# Fitting a minibinder to an Ig-like domain-containing protein

An isoleucine in a loop of the target offers its branched, nonpolar side chain to both a strand and a helix of a 70-residue minibinder. The target is an Ig-like domain-containing protein from Nocardioidaceae, and the sequence here may be just one domain of it. All structures and changes in binding below are computed rather than measured.

Target sequence: MMKRNKLATGLVATSAVGAAVLAMSGPAHALATNYTPTSSNSGAAVTFTGTNVSFTDIPASQTLTCTTFNLTGTVTNNGVSRLMGAEAGSLGSLTSSGCTNPIAGATTVTPTGTWKVKITGDEVSGVSPATLYDVNADVTAAGCTFDVAGSVDGTFNETNQRFTPTAYATDPNIELEISSTPVGSTCLLLDVQLGDPIDVGGYWTTSGLTITNP

Starting binder: MKRYSYLFLIKATSADGSKSITLETTISAPDHDMSESEYIEAAEELARLFKEGQGYDNVEVELLDRSESN

Predicted complex (target, then binder):
């Protein structure tokens, strides 16, 4: 499969999320305008199984780690070309369990709504910039209740079928944040506040998902 | 707006020795610098979370540092 001119992508770090559209050091290059996501699974299904999934409130230095965090849904209009940044998949079956924090102990993280995934730039060596968006979850930790909302930039690697979030330290744009005023007396003990950026760790693995550029 | 930070050291052990943890955590004040009674209460609430929420039997909480930022 032949890819269009990708000099900027080749000069950008392997964790090129969001910034990939800016890297230029030689002749100007045209980025692909379209991509095609294809699931080989029945019903265009995709299941992203989480590994070491964690959520860190950066200012609070508080981390939630979950033993299970799975995102299941379908590729939207399977095998049909679309513009970069258009929805690739819709993940409406969301599960999480075994979430803990060292201060609060067992926590409840309830993903809500329908999370979505999109491809945002050219593929380089099987790795595409990708974003998990419309992310929403309700959290309760030791009686402190708050919501998290936003997006998670990362990469999708077709070879190992992994979506890997980009660390906040590498790209400190606020993407995912505490989106509601925390309620409950224990919120002070956790130091969580509205607007705190959330760093996502770990990765999600799927199967049968191919991303192609024209 | 000023923000006050309080660094606590927490040491928690179970009576049978089967679990033990030592960690540091930071609490930010609400909109004012905490009085002595306020950070003592915060330390007591931290100890309660470890005892009642996580099942530790002995919990020590010590304030290590307090600082101010804008």
């Amino acid at each position: 499969m032949m890819k269009r001119n990708k000099l900027a992508t080749g000069l950008v770090a392997t964790s090129a999320v969001g910034a990939a559209v800016l890297a230029m050091s030689g002749p100007a290059h045209a980025l692909a305008t379209n991509y095609t996501p294809t699931s080989s699974n029945s019903g265009a299904a995709v299941t992203f199984t989480g590994t070491n999934v964690s959520f860190t409130d950066i200012p609070a230095s508080q981390t939630l780690t979950c033993t299970t965090f799975n995102l299941t849904g379908t590729v939207t209009n399977n095998g049909v070309s679309r513009l970069m940044g258009a929805e690739a998949g819709s993940l409406g079956s969301l599960t999480s369990s075994g979430c803990t924090n060292p201060i609060a102990g067992a926590t409840t993280v309830t993903p809500t709504g329908t999370w979505k995934v999109k491809i945002t730039g050219d593929e380089v060596s099987g790795v595409s910039p990708a974003t998990l968006y419309d992310v929403n979850a309700d959290v309760t930790a030791a009686g402190c209740t708050f919501d998290v909302a936003g997006s998670v930039d990362g990469t999708f690697n077709e070879t190992n079928q992994r979506f890997t979030p980009t660390a906040y330290a590498t790209d400190p744009n606020i993407e995912l944040e505490i989106s509601s005023t925390p309620v409950g007396s224990t919120c002070l003990l956790l130091d969580v506040q509205l607007g705190d950026p959330i760093d996502v760790g770990g990765y999600w693995t799927t199967s049968g998902l191919t991303i192609t550029n024209p | 707006m000023k923000r006050y930070s309080y660094l606590f050291l927490i040491k928690a052990t179970s009576a049978d020795g089967s679990k033990s943890i030592t960690l540091e955590t930071t609490i930010s004040a609400p909109d004012h610098d905490m009085s002595e009674s306020e950070y003592i209460e915060a330390a007591e609430e931290l100890a309660r979370l470890f005892k009642e929420g996580q099942g530790y039997d002995n919990v020590e909480v010590e304030l290590l540092d307090r600082s101010e930022s804008n």

That isoleucine is I103. At the start, the binder's second strand meets it with L23 and T25, while I27 lies against the target's helical leucines L188 and L189. Binder T25 and S28 form hydrogen bonds to target Q62 and D191, respectively. From the binder's first helix, E45, L46 and L49 rest on target L189, and F50 and Q54 reach I103.

Each step tests one binder mutation against the baseline, the best design so far.

## 1. M34S

With M34S, the binder is predicted to bind more weakly. The methionine reaches from a binder loop to target L188, whereas serine makes no lasting contact with the target. A short, polar side chain probably cannot replace that nonpolar packing. The starting design remains the baseline.

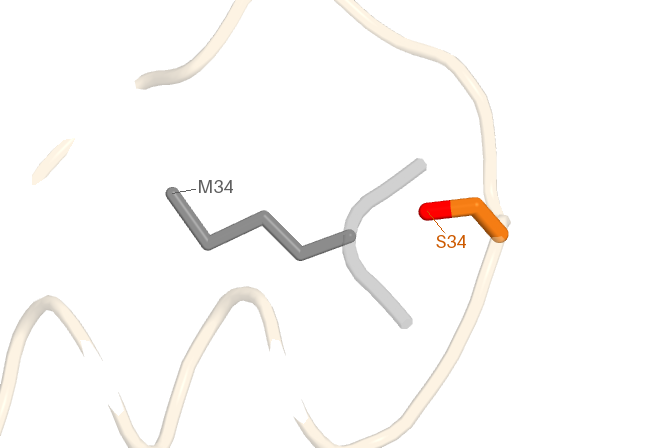
M34S is shown with the old binder laid onto the new pose, the old side chain gray and the new one orange; target residues, blue in close-ups, are too distant to appear. Only one of the repeated predictions is pictured each time, with dashes for its possible hydrogen bonds; the text counts only contacts that most of the models share.

## 2. A42V

A42V, in the first helix, is predicted to make the design bind more tightly. Alanine only grazes target L189, while valine brushes both L188 and L189. Binder L49 also gains packing against target I103 and A142, so the benefit may come partly from how the surrounding helix settles. A42V joins the baseline.

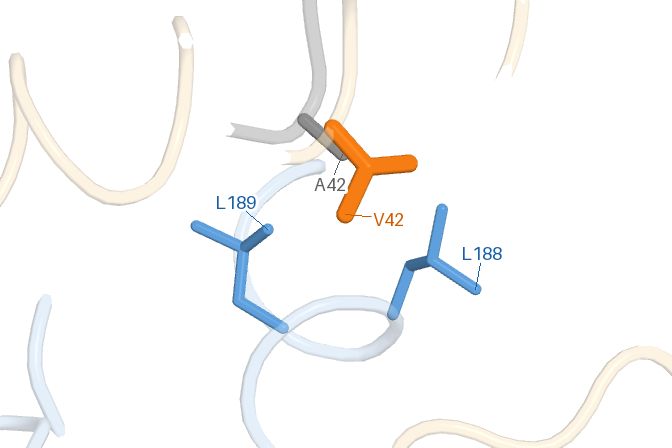
A42V is shown beside target L188 and L189.

## 3. T26E

Predicted binding is about the same after T26E. Threonine at this second-strand position makes only glancing contact with target D191, and glutamate makes similarly light contact with A60 and D191. The side chain seems too peripheral for the added negative charge to matter much. The baseline keeps T26.

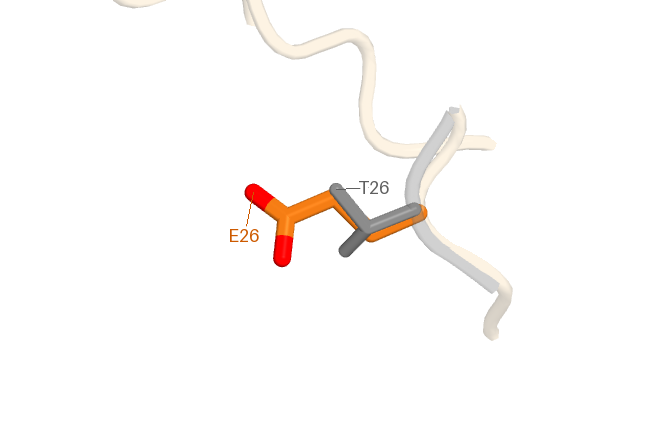
T26E is shown with no target residue near enough to draw.

## 4. F50W

The F50W variant is predicted to bind far more weakly. Phenylalanine in the first helix sits against target I103, but the tryptophan variant cannot be placed reliably on the target, so its contacts are unknown. The larger double ring may simply not fit. F50 stays.

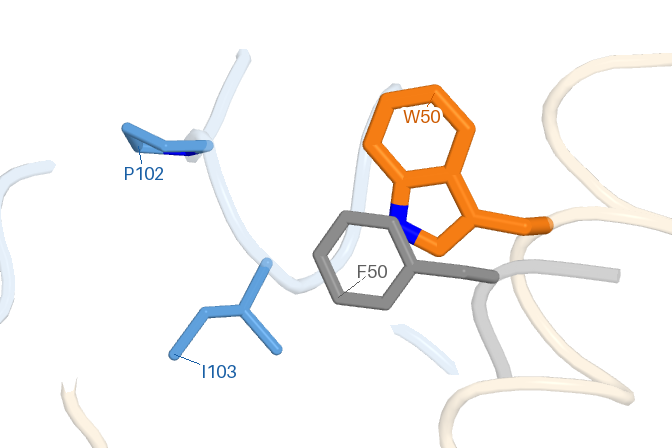
F50W is shown with target P102 and I103.

## 5. F50L

F50L leaves predicted binding essentially unchanged. Leucine only skims target I103, where phenylalanine packs more fully. Together with the tryptophan result, this suggests that the position tolerates a smaller hydrophobic side chain more readily than a larger one. The baseline retains phenylalanine.

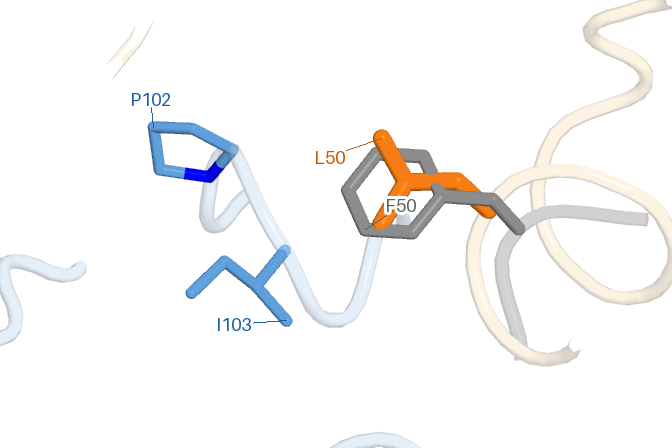
F50L is shown next to target P102 and I103.

## 6. S28N

After S28N, in the second strand, the design is predicted to bind more weakly. Serine forms hydrogen bonds to target D191 through both backbone and side chain. Asparagine preserves those bonds and adds packing against D191, so the contacts do not explain the loss. Extra contact need not improve a design, and S28 is kept.

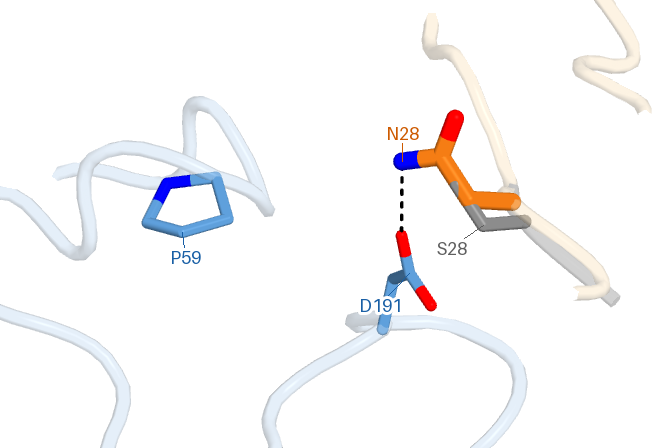
S28N is shown with target P59 and D191.

## 7. L46V

A binder carrying L46V is predicted to bind far more weakly. Valine still meets target L189, as leucine does, but the binder shifts on the target and its L49 loses contact with target I103. Valine is shorter and branches closer to the backbone, so it may support the first helix less well in its original position. The mutation is dropped.

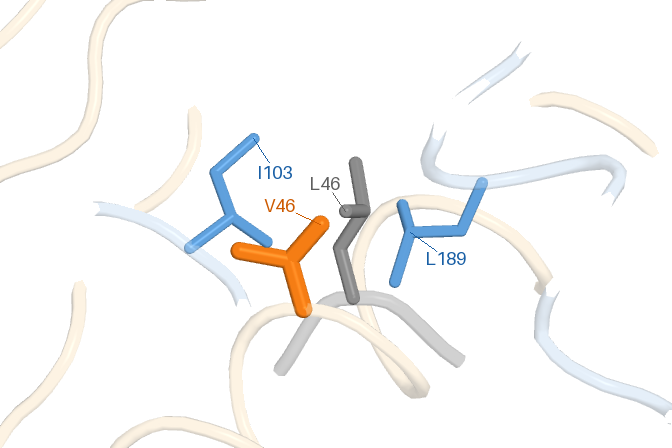
L46V is shown alongside target I103 and L189.

## 8. L49M

L49M gives a design that is predicted to bind more weakly. In the baseline, this helix leucine touches target I103, A142 and L189. Methionine holds on to I103 and L189 but trades A142 for A104. Its flexible, unbranched chain may fill the space between these residues less snugly. Leucine remains.

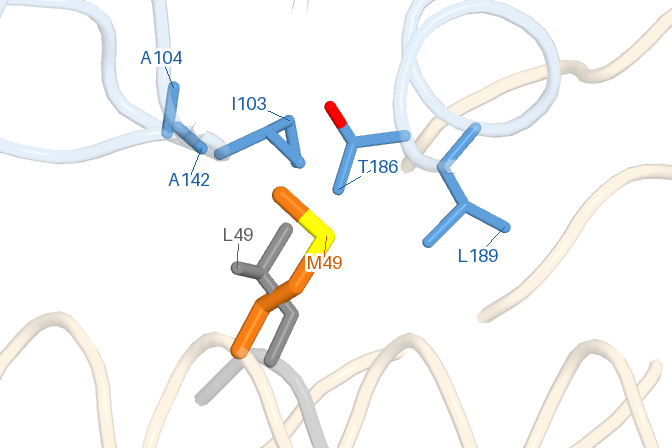
L49M is shown among target I103, A104, A142, T186 and L189.

## 9. T25L

With T25L in the second strand, the binder is predicted to bind far more weakly. Threonine combines a hydrogen bond to target Q62 with packing against I103. Leucine keeps the packing, but its side chain has no polar group to offer Q62. The lost bond is a likely cause, and the baseline is unchanged.

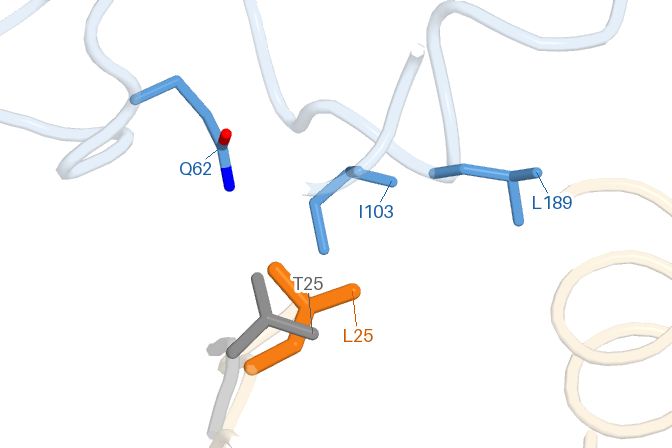
T25L is shown with target Q62, I103 and L189.

## 10. P30F

The P30F variant is predicted to bind more tightly. Proline at this second-strand position has no persistent target contact, while phenylalanine lies against Q193 in a target loop. The broad ring plausibly extends the interface, though removing proline's backbone constraint could also contribute. The baseline now carries A42V and P30F.

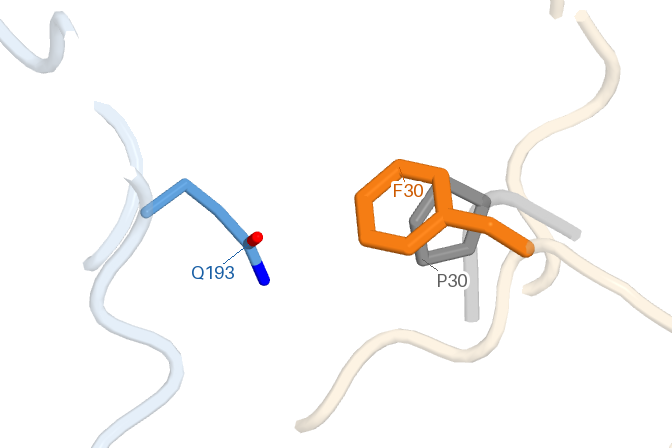
P30F is shown beside target Q193.

## 11. Q54S

Q54S is predicted to make the design bind more weakly. From the first helix, glutamine forms hydrogen bonds to the backbone of target P102 and I103 and rests against G105. Serine maintains none of these contacts, and the binder shifts, bringing its F50 against target P102. Serine is probably too short to reach the same backbone groups, and the new packing does not appear to compensate. Q54 stays.

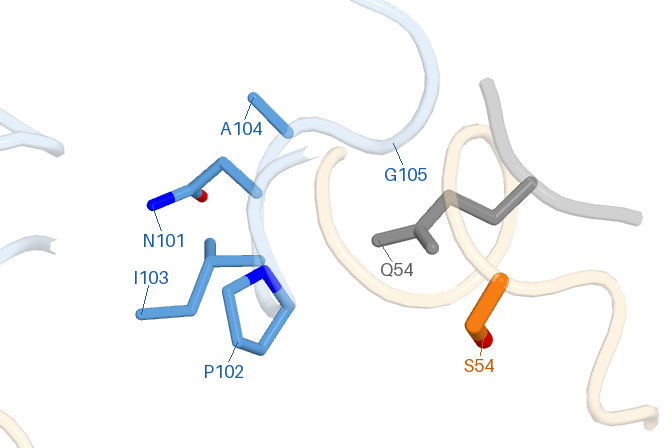
Q54S is shown with the target stretch from N101 to G105.

## 12. T25K

The binder is predicted to bind far more weakly with T25K. Lysine makes a salt bridge with target D191, bonds to the backbone of A60 and lies against Q62, I103 and L190. Like leucine, however, it lacks threonine's hydrogen bond to Q62. That shared loss may outweigh the new contacts, and confining a long, charged side chain could add a cost. The baseline keeps threonine.

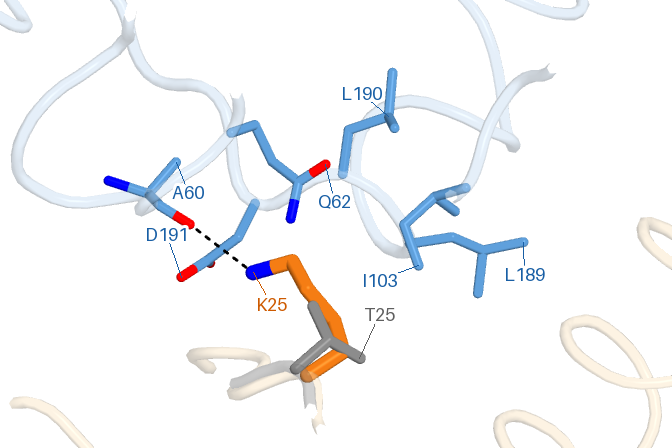
T25K is shown among target A60, Q62, I103, L189, L190 and D191.

## 13. L49F

L49F yields a variant predicted to bind far more weakly. Leucine fits among target I103, A142 and L189, but with phenylalanine no trustworthy arrangement of the complex emerges. A rigid ring may crowd this space. Since methionine also fares worse, leucine's particular shape seems to matter, and it is retained.

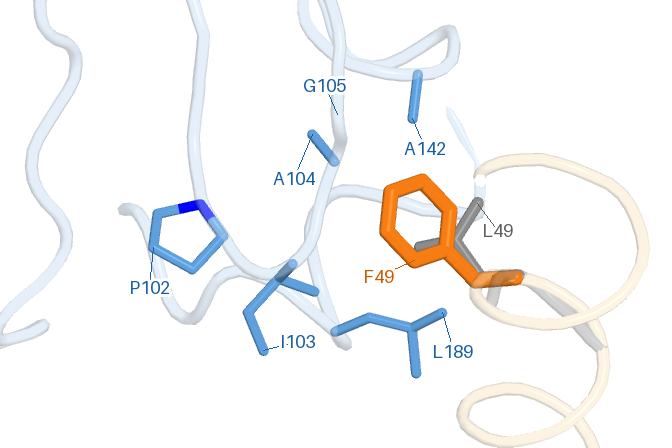
L49F is shown with the variant laid onto the earlier design's pose, near target P102, I103, A104, G105, A142 and L189.

## 14. T25Q

T25Q is predicted to bind about as tightly as the baseline. Glutamine preserves the hydrogen bond to target Q62 and the packing against I103, and adds a bond to the backbone of L189. Of the replacements tried here, it alone keeps the Q62 bond and it alone is tolerated, which supports the inference that this bond matters. With no clear gain, T25 remains.

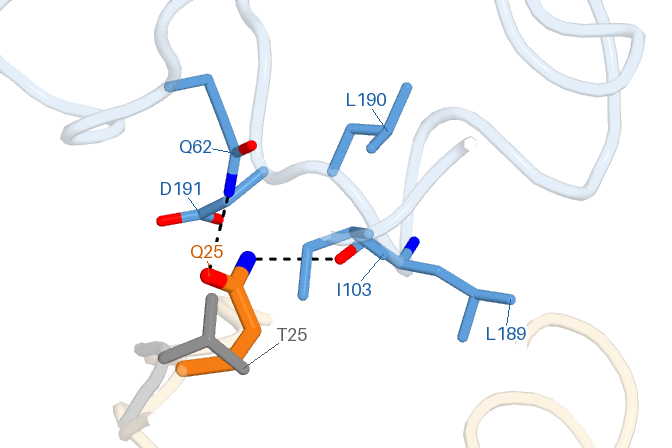
T25Q is shown with target Q62, I103, L189, L190 and D191.

## 15. L46F

With L46F, the design is predicted to bind more tightly. Leucine contacts target L189, whereas phenylalanine reaches both L189 and I103. The larger side chain appears to bridge these hydrophobic residues from the first helix, which is consistent with the poor result for the smaller valine. L46F is carried forward.

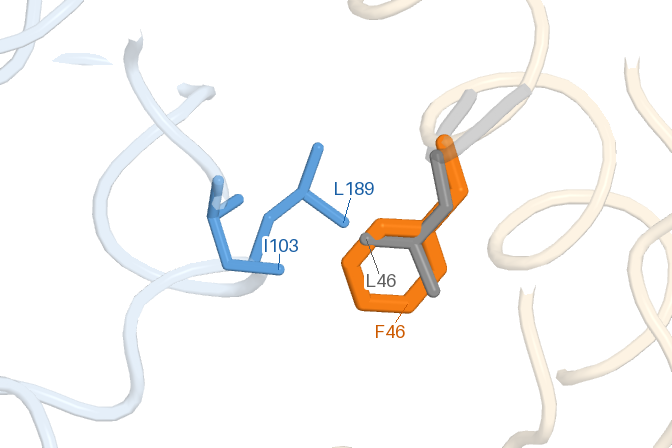
L46F is shown beside target I103 and L189.

## The final design

The best design combines A42V, P30F and L46F and is predicted to bind far more tightly than the starting binder.

Final sequence: MKRYSYLFLIKATSADGSKSITLETTISAFDHDMSESEYIEVAEEFARLFKEGQGYDNVEVELLDRSESN

Its interface is modelled with confidence. It also includes a salt bridge from binder R3, in the first strand, to target D191, although no step tests that contact's contribution.

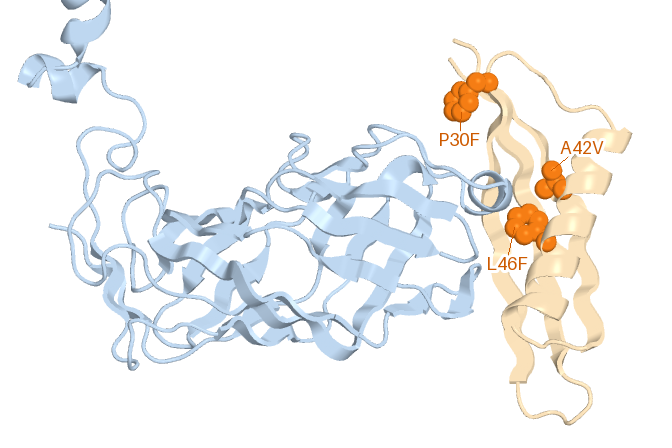
The whole final complex is shown with the target pale blue, the binder pale orange and the side chains changed by A42V, P30F and L46F as orange spheres.

## What this target wants from a binder

The predictions favor well-fitted hydrophobic cover over target I103, L188 and L189. On the binder's helix, that means valine at 42, phenylalanine at 46, leucine at 49 and phenylalanine or leucine at 50. Binder L23 and I27 add packing from the strand, though neither is varied, and phenylalanine at 30 extends the interface to target Q193.

Around this patch, the predictions favor specific polar partners: threonine or glutamine at binder position 25 for target Q62, serine at 28 for target D191, and glutamine at 54 for the target backbone at P102 and I103.

They disfavor shortening binder positions 34 or 54 to serine or 46 to valine, placing methionine or phenylalanine at 49, and enlarging 50 to tryptophan. They also argue against asparagine at 28, and against side chains at 25 that give up the hydrogen bond to target Q62, even when new contacts appear in exchange.